The target was a bacterial SiaC family regulatory phosphoprotein domain-containing protein.

Target sequence: MENIKIEATDRSPEIDFDFANNKFNLRGESYPEDVTAFYGPVVAKLEEHLGNQDGAAIAFNFELIYFNSSSAKILMGLFDLLDDTADDGNEVTITWAYEEEDDNMQELGEEFGEDLENAKFVLKEIAT

Starting nanobody (VHH), numbered sequentially along the chain: EVQLVESGGGVVQPGRSLRLSCAASGFIGLFTAMHWVRQAPGKGLEWIGNIRSAGLTKYNPSLKSLVTISRDDSTNTLYLQMNSLRAEDTAIYYCARSDIRVKRGDVGGFDSWGKGTLVTVSS

Co-folded model of the target and the binder:
């Protein structure tokens, strides 16, 4: 699986999917005009890759400063996919990074992580 | 929204194979799964298995050796291949869609259903 690197724009996050090392990063702001067109291709490749992992260590890092409601559905889907990947016998760690003093982003991460049954969830405060 | 239409049901002799189709129209969505579910006469719904958008499949363990789920993305069609059919496989067979977060076999969380196709296994 070829790695995915998408540069951030004003409306869409940076995507850095390193399939060889099982390290995944989603960073920036997310309110693309067409959420399905932006996320669809990368989600399809991520789903294929994760479904073929067995006993792997997988790290997914979210570092978002803003996202709209349509992006929130994608994030919830990503959490569900990662939790299902952990249920299938992988060691999955989800890191939710939020800026110092951004209580809203911290609370949103806690809400997404609340229903995880299998994946590890780590909150990470970052200095601004 | 998605509309689902099953076909390929009918009367089939025991020991034979049958392939059911589910034609989907409309957008299936990201982070979704497509399912096959059956209901035998006088019984509850029995989840058969699903397929996710990347083509990964999961099956009811009691049926895993008898069935195969596949998809043709070019025609947006879901298939259920059933082998070595028995009289107890007589049922109405449904396809359905869910979000990926819906637990396997929790049919109450499925958000779109077809009308079903009847399979009768009879000599």
């Amino acid at each position: 699986m070829e790695n995915i690197k998408i540069e951030a724009t004003d409306r869409s996050p940076e995507i850095d999917f390193d399939f060889a090392n099982n390290k995944f990063n989603l960073r920036g702001e997310s309110y693309p005009e067409d959420v399905t067109a932006f996320y669809g291709p990368v989600v399809a490749k991520l789903e294929e890759h994760l479904g073929n992992q067995d006993g792997a260590a997988i790290a997914f890092n979210f570092e978002l400063i803003y996202f709209n409601s349509s992006s929130a559905k994608i994030l919830m889907g990503l959490f569900d996919l990662l939790d299902d990947t952990a249920d299938d016998g992988n060691e999955v760690t989800i890191t939710w990074a939020y800026e110092e003093e951004d209580d809203n982003m911290q609370e949103l991460g806690e809400e997404f992580g609340e229903d995880l049954e299998n994946a590890k969830f780590v909150l990470k405060e970052i200095a601004t | 929204e998605v509309q689902l239409v099953e076909s390929g049901g009918g009367v089939v002799q025991p020991g034979r194979s049958l392939r059911l189709s589910c034609a989907a129209s409309g957008f299936i969505g990201l982070f979704t799964a497509m399912h096959w579910v059956r209901q035998a006469p006088g019984k509850g719904l029995e989840w058969i298995g699903n397929i996710r958008s990347a083509g990964l499949t999961k099956y009811n363990p009691s049926l895993k050796s008898l069935v195969t789920i596949s998809r043709d993305d070019s025609t947006n069609t879901l298939y259920l291949q059933m082998n070595s059919l028995r009289a107890e496989d007589t049922a109405i067979y449904y396809c359905a869609r869910s979000d990926i977060r819906v637990k396997r076999g929790d049919v109450g969380g499925f958000d779109s259903w077809g009308k079903g196709t009847l399979v009768t296994v009879s000599s």

All structures here were predicted, and each judgment of binding was computed from them rather than measured.

## Variant 1: F31M

The F31M swap in the binder's CDR1 was disfavored by the calculation relative to the starting design, which served as the baseline. It replaced a rigid aromatic ring with a flexible, still hydrophobic thioether chain. Neither design could be placed reliably on the target, so the result could not be traced to contacts.

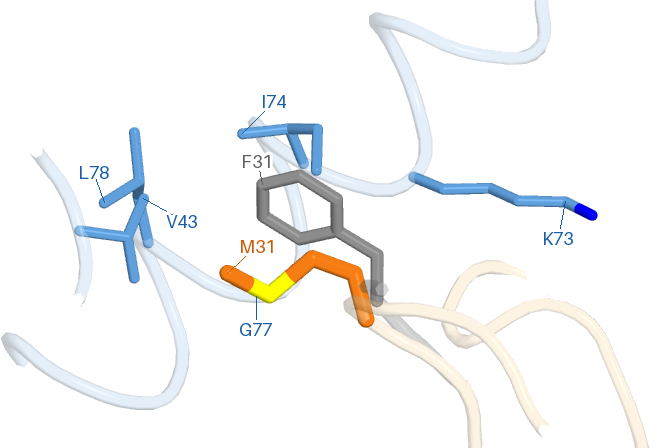
Binder swap F31M is shown with the old binder laid onto the new pose, the old side chain in gray, the new one in orange and target residues V43, K73, I74, G77 and L78 in blue. These views use one predicted model apiece and draw its polar contacts as dashes; the text follows the consensus of the predictions, so the two can differ.

## Variant 2: R101N

R101N, in CDR3, gave a poorer predicted binder and was not kept. Asparagine can form hydrogen bonds but lacks the reach and positive charge of arginine. Either loss may have mattered, although the binding geometry was uncertain before and after the swap.

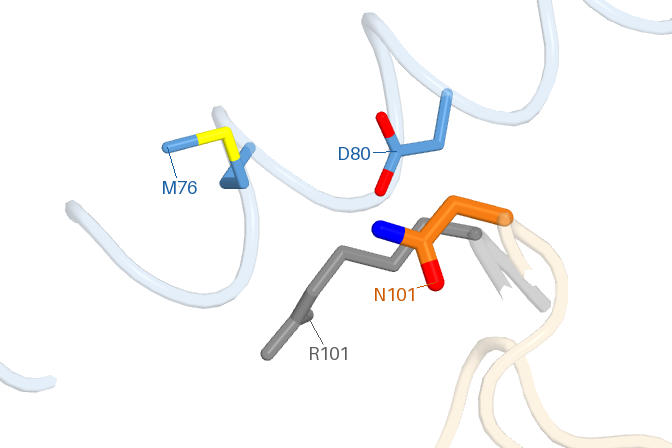
Binder swap R101N is shown with target residues M76 and D80.

## Variant 3: I100Q

The calculation disfavored I100Q, which put a polar amide in place of a branched hydrocarbon in CDR3. This suggested a preference for a nonpolar side chain at the position, but there was no dependable model of the complex to confirm it. The baseline retained I100.

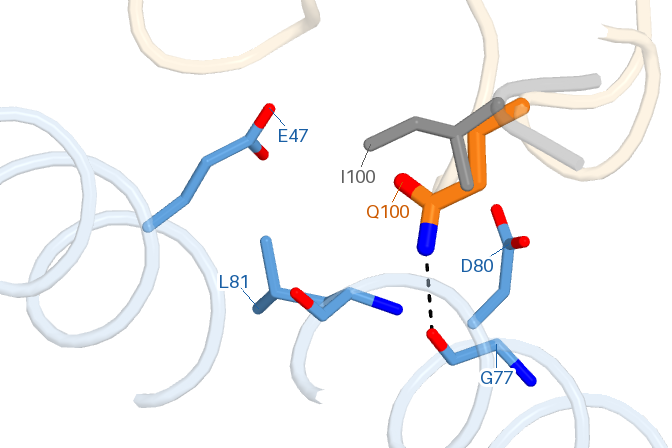
Binder swap I100Q appears alongside target residues E47, G77, D80 and L81.

## Variant 4: R52K

With R52K in CDR2, predicted binding was essentially unchanged. Lysine preserved the positive charge while exchanging the flat guanidinium group for an amine. The binder's placement remained unresolved, and with no advantage to the swap, R52 stayed.

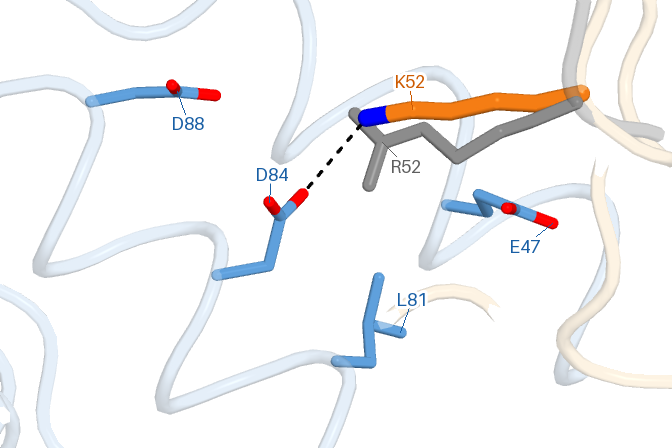
Target residues E47, L81, D84 and D88 are drawn with binder swap R52K.

## Variant 5: F31V

F31V yielded a poorer predicted binder than the baseline and was set aside. Valine kept this CDR1 position hydrophobic but made it much smaller. Together with F31M, the result suggested that hydrophobicity alone could not substitute for phenylalanine, though no contacts could be assigned with confidence.

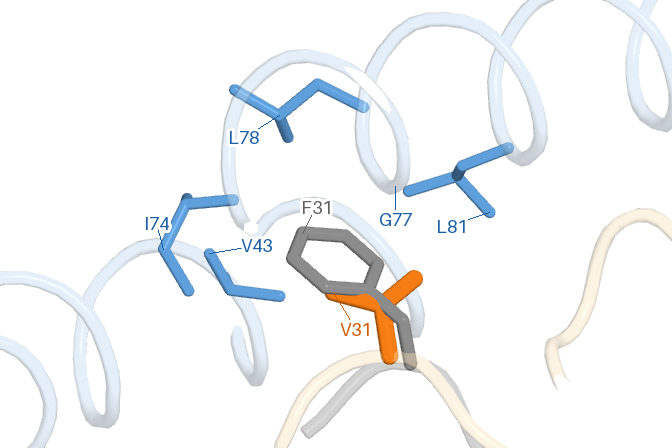
Binder swap F31V is shown with target residues V43, I74, G77, L78 and L81.

## Variant 6: R52Y

The CDR2 swap R52Y was disfavored by the calculation, leaving the baseline as it was. Since lysine had been tolerated and the neutral, aromatic tyrosine was not, positive charge may have been useful here. That inference rested on the ranking alone, as the modelled orientation was still unreliable.

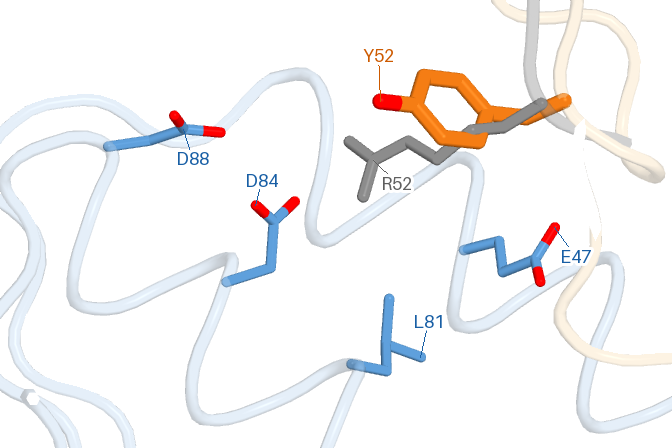
Binder swap R52Y appears with target residues E47, L81, D84 and D88.

## Variant 7: A54H

A54H made the nanobody a poorer predicted binder and was not carried forward. It replaced a methyl group in CDR2 with a larger side chain bearing an imidazole ring. The position may have had little room for added bulk, but the structures were too uncertain to establish a clash.

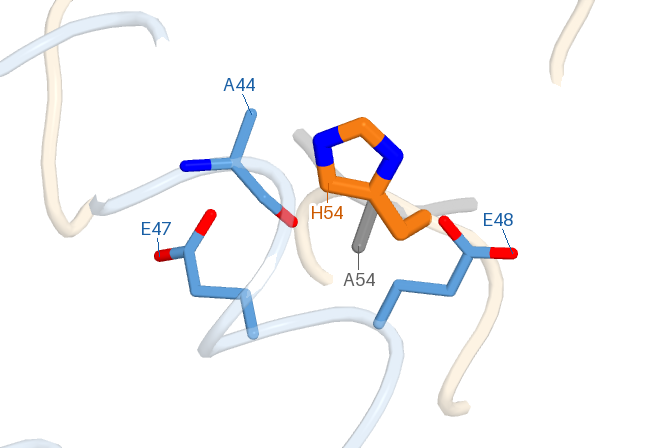
Target residues A44, E47 and E48 are drawn with binder swap A54H.

## Variant 8: R104G

The CDR3 swap R104G was favored by the calculation, and this variant became the baseline. The binder could now be placed on the target, yet G104 itself made no consistent contact with it, so direct interactions did not explain the gain. Removing a long, charged side chain, or giving the backbone more freedom, may have helped the loop adopt a suitable shape.

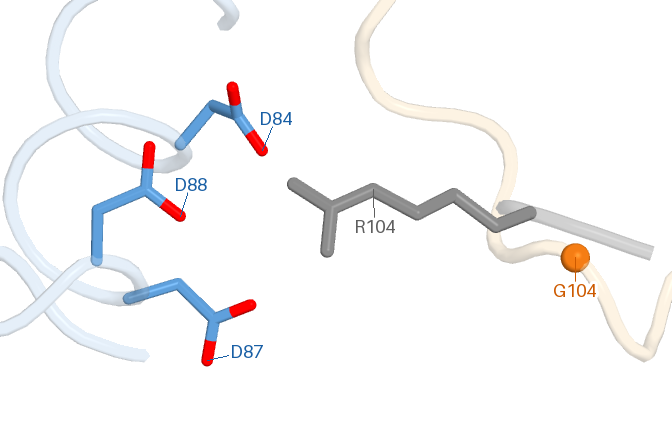
Binder swap R104G is shown with target residues D84, D87 and D88.

## Variant 9: K58R/D99P

K58R/D99P produced a better predicted binder, and both swaps joined R104G in the baseline. In CDR2, K58 had formed salt bridges with D84, D87 and D88 on an acidic stretch of target helix, and R58 kept the same partners. In CDR3, neither D99 nor P99 engaged the target consistently.

Arginine may have paired better with the carboxylates, while proline may have stiffened CDR3 or helped by removing a negative charge from a binder facing an acidic surface. Because the swaps came together, neither could be credited alone.

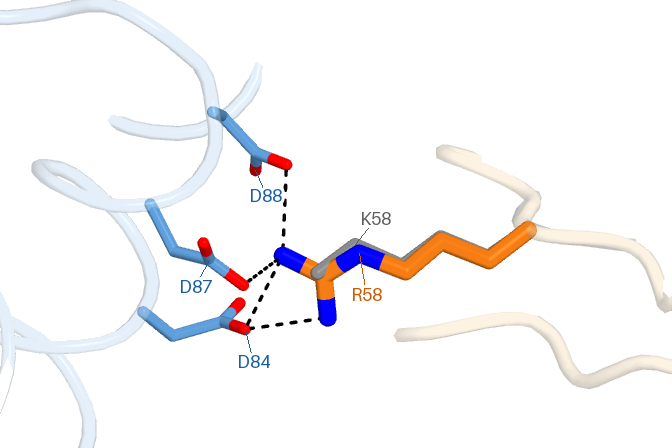
Binder swap K58R appears with target residues D84, D87 and D88.

## Variant 10: A54G

The calculation strongly favored A54G, and the swap was added to the baseline. In CDR2, A54 had rested against target E48, whereas G54 only grazed E47 and E48. Nearby, binder R52 gave up a salt bridge to target D88, packed against L81 and formed a hydrogen bond to T85. Binder L56 came to lie against target D88, while R58 lost its salt bridge to that residue and S53 lost its hydrogen bond to target E47.

Removing the methyl group, perhaps aided by the flexibility of glycine, appeared to let CDR2 settle differently against the target helices. This reading fitted the order seen at position 54, with glycine ahead of alanine and alanine ahead of histidine.

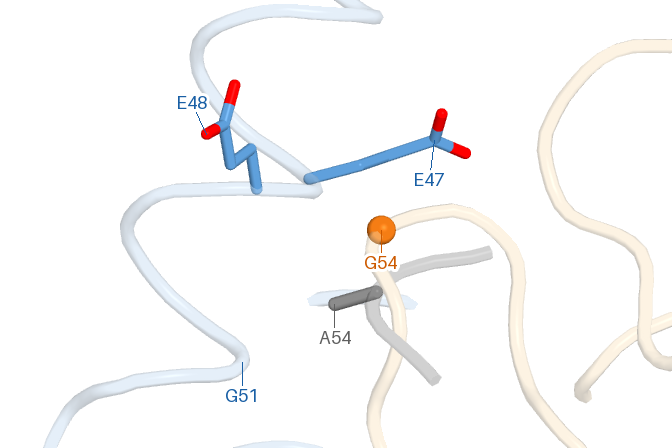
Target residues E47, E48 and G51 are drawn with binder swap A54G.

## Variant 11: L56D

L56D gave a far poorer predicted binder and was dropped. The CDR2 leucine had lain against target D88, and aspartate instead brought a negative charge close to that carboxylate, making repulsion a likely contributor. Binder R52 returned to a salt bridge with D88 and lost its contacts with target L81 and T85. Binder R58 also lost its hydrogen bond to the backbone of target D84.

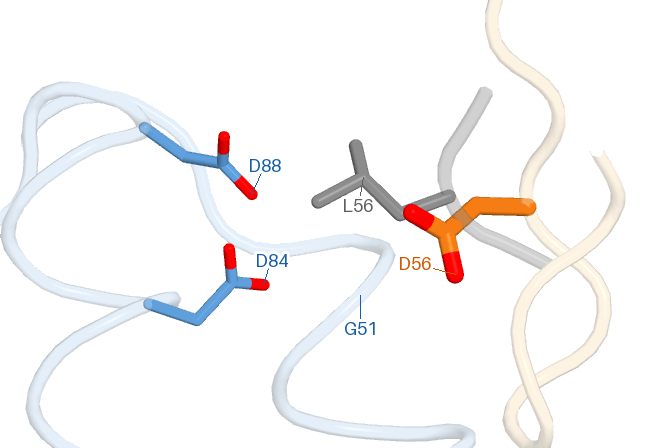
Binder swap L56D is shown with target residues G51, D84 and D88.

## Variant 12: R101N

Made again on the current baseline, R101N was strongly disfavored by the calculation and was not kept. In CDR3, R101 had packed against target D80 and formed salt bridges with both D80 and the target loop residue D115. N101 preserved only the packing, consistent with a need for a long, positive side chain to span these acids.

CDR2 contacts also changed: R52 lost its hold on target L81 and T85, and L56 moved from target D88 to G51. A hydrogen bond from binder S53 to target E47 and a salt bridge from binder R58 to target D88 did not compensate.

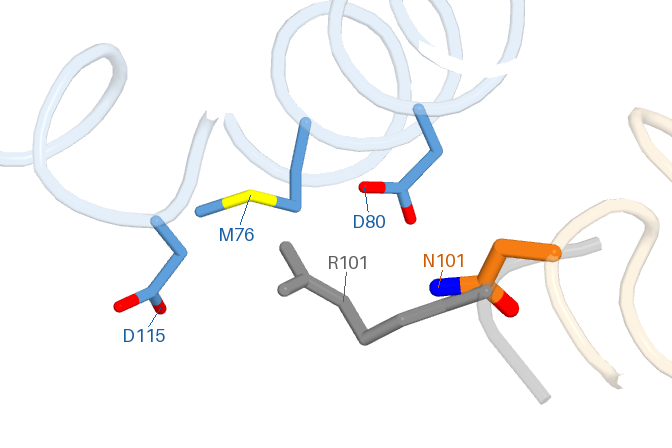
Binder swap R101N appears with target residues M76, D80 and D115.

## Variant 13: F31L

The F31L variant was a much poorer predicted binder, so F31 remained. The CDR1 phenylalanine had occupied a hydrophobic patch formed by target V43, I74, G77, L78 and L81, with a backbone hydrogen bond to target E47. Leucine reached the same patch but packed against E47 without that bond.

Binder L30 gained contacts with target Y39 and I74, and G54 gained a backbone hydrogen bond to E47. However, R52 lost its contacts with target L81 and T85, as did L56 with D88. Since methionine and valine had also ranked below phenylalanine, the size and flat shape of the ring probably mattered more than simply touching the patch.

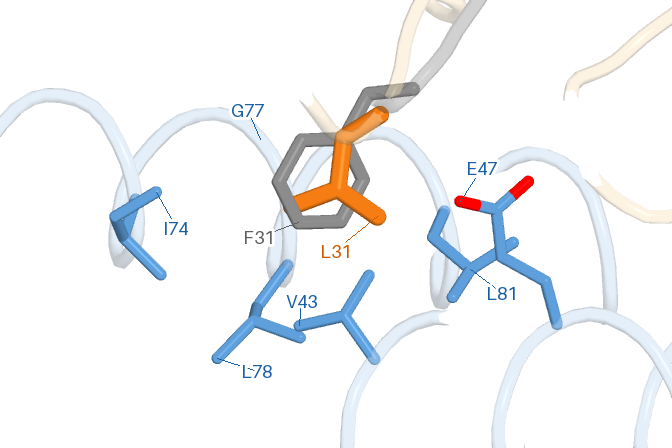
Target residues V43, E47, I74, G77, L78 and L81 are drawn with binder swap F31L.

## Variant 14: L56K/R58Y

The calculation heavily disfavored the CDR2 pair L56K/R58Y, and neither swap was retained. K56 formed a salt bridge with target D88 in place of the leucine's packing. Y58 made a hydrogen bond to D88, but lacked the arginine's salt bridge to target D84 and its hydrogen bond to the D84 backbone.

Binder R52 again exchanged target L81 and T85 for a salt bridge with D88, while S53 gained a hydrogen bond to target E47 and I100 gained packing against target D80. New charge pairs were thus insufficient to preserve predicted binding, although the penalty could not be divided between the swaps.

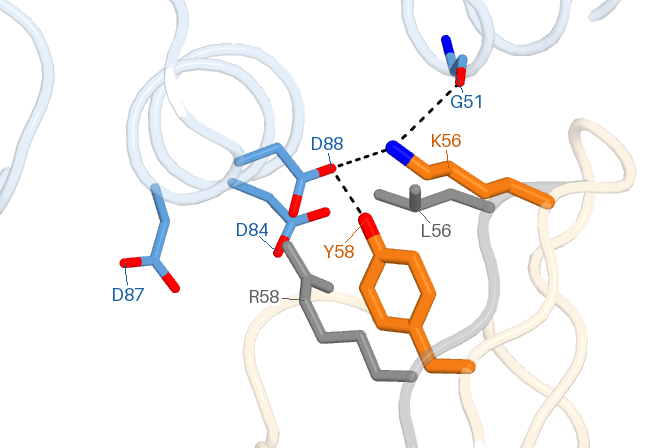
Binder swaps L56K/R58Y are shown with target residues G51, D84, D87 and D88.

## Variant 15: F27L/R58H

F27L/R58H resulted in a far poorer predicted binder, and the baseline stood. Position 27 in CDR1 had no persistent target contact with either side chain. H58 lost the arginine's bonds to target D84 and merely brushed D88. Binder R52 lost target L81 and T85, and L56 lost D88, while S53 gained a hydrogen bond to target E47 and K103 a salt bridge to D84.

The shorter, mostly neutral histidine offered the more direct explanation, but an effect of F27L on the shape of CDR1 could not be excluded.

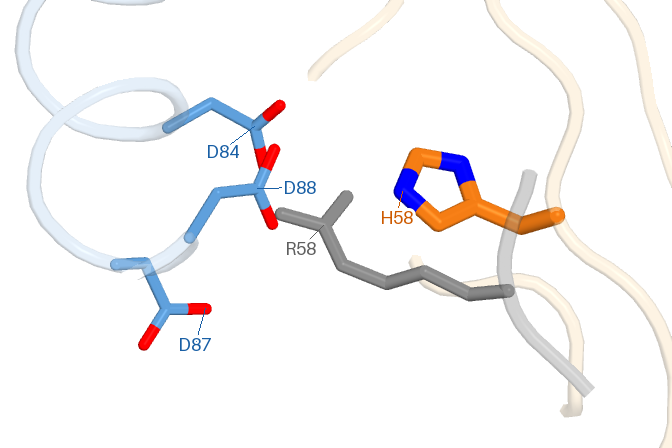
Binder swap R58H appears with target residues D84, D87 and D88.

## Variant 16: S53T

S53T was strongly disfavored by the calculation and was not adopted. Serine and threonine both made only glancing contact with target E47, so the contacts of this CDR2 residue did not account for the result. Elsewhere, binder L30 lost its packing against target V43, F31 its backbone hydrogen bond to E47, and R52 its packing against L81. Binder F27 gained contact with target T36, and R58 and K103 formed salt bridges with target D88 and D84, respectively. The added methyl branch may have disturbed how the loops sat together.

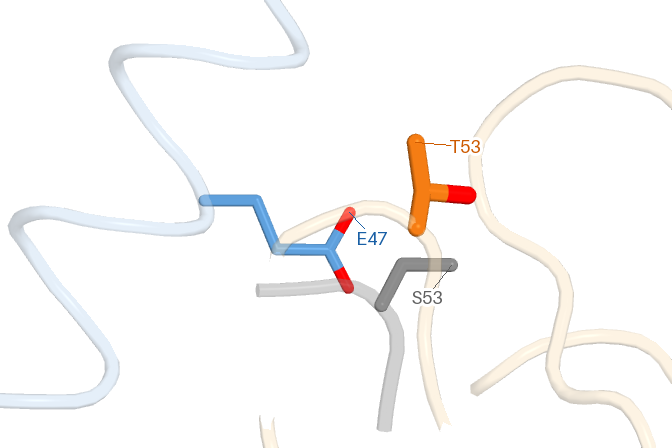
Target residue E47 is drawn with binder swap S53T.

## Overall best design

The highest-ranked design was variant 10, which carried A54G/K58R/D99P/R104G. It was a far better predicted binder than the starting design, and its interface was modelled with confidence.

Final sequence: EVQLVESGGGVVQPGRSLRLSCAASGFIGLFTAMHWVRQAPGKGLEWIGNIRSGGLTRYNPSLKSLVTISRDDSTNTLYLQMNSLRAEDTAIYYCARSPIRVKGGDVGGFDSWGKGTLVTVSS

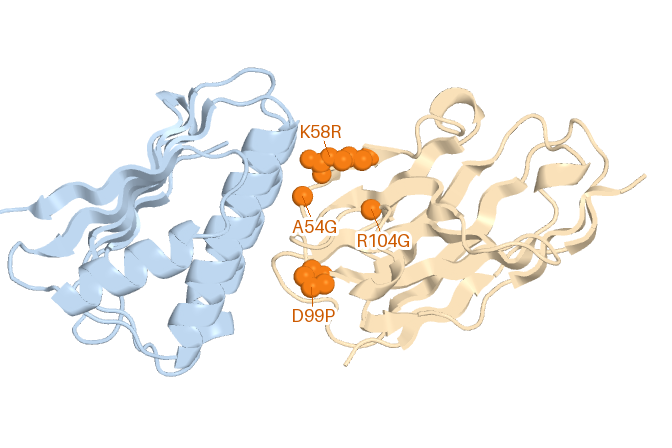
The whole final complex is shown with the target in pale blue, the binder in pale orange and the side chains that differ from the start as orange spheres.

## What the predictions favored

The predictions favored a binder that covered the target's hydrophobic helical patch and met the adjacent acids with arginines. Binder F31 lay against target V43, I74, G77, L78 and L81, and phenylalanine outranked every replacement tried. It was flanked by nonpolar L30, against target G40 and V43, and I100, against target L81 and D84. Binder R101 paired with target D80 and D115, while R52 and R58 both paired with target D84.

In CDR2, the preferred arrangement had glycine at 54, serine at 53 and leucine at 56 against target D88, with R52 packed against target L81 and hydrogen-bonded to T85. The R52 contact with L81 disappeared in every variant made from the best design. Glycine was also favored at binder position 104, apparently indirectly, whereas P99 was supported only in combination with R58.

The calculations argued against smaller or nonaromatic residues at binder position 31, added bulk at 53 or 54, an acid at 56, a polar amide at 100, and neutral replacements at 52 or 101. Neutral residues at 58 also fared poorly, though only paired swaps tested them. Extra salt bridges to target D88 repeatedly appeared in poorer predicted binders, suggesting that charge pairing was no substitute for well-seated loops.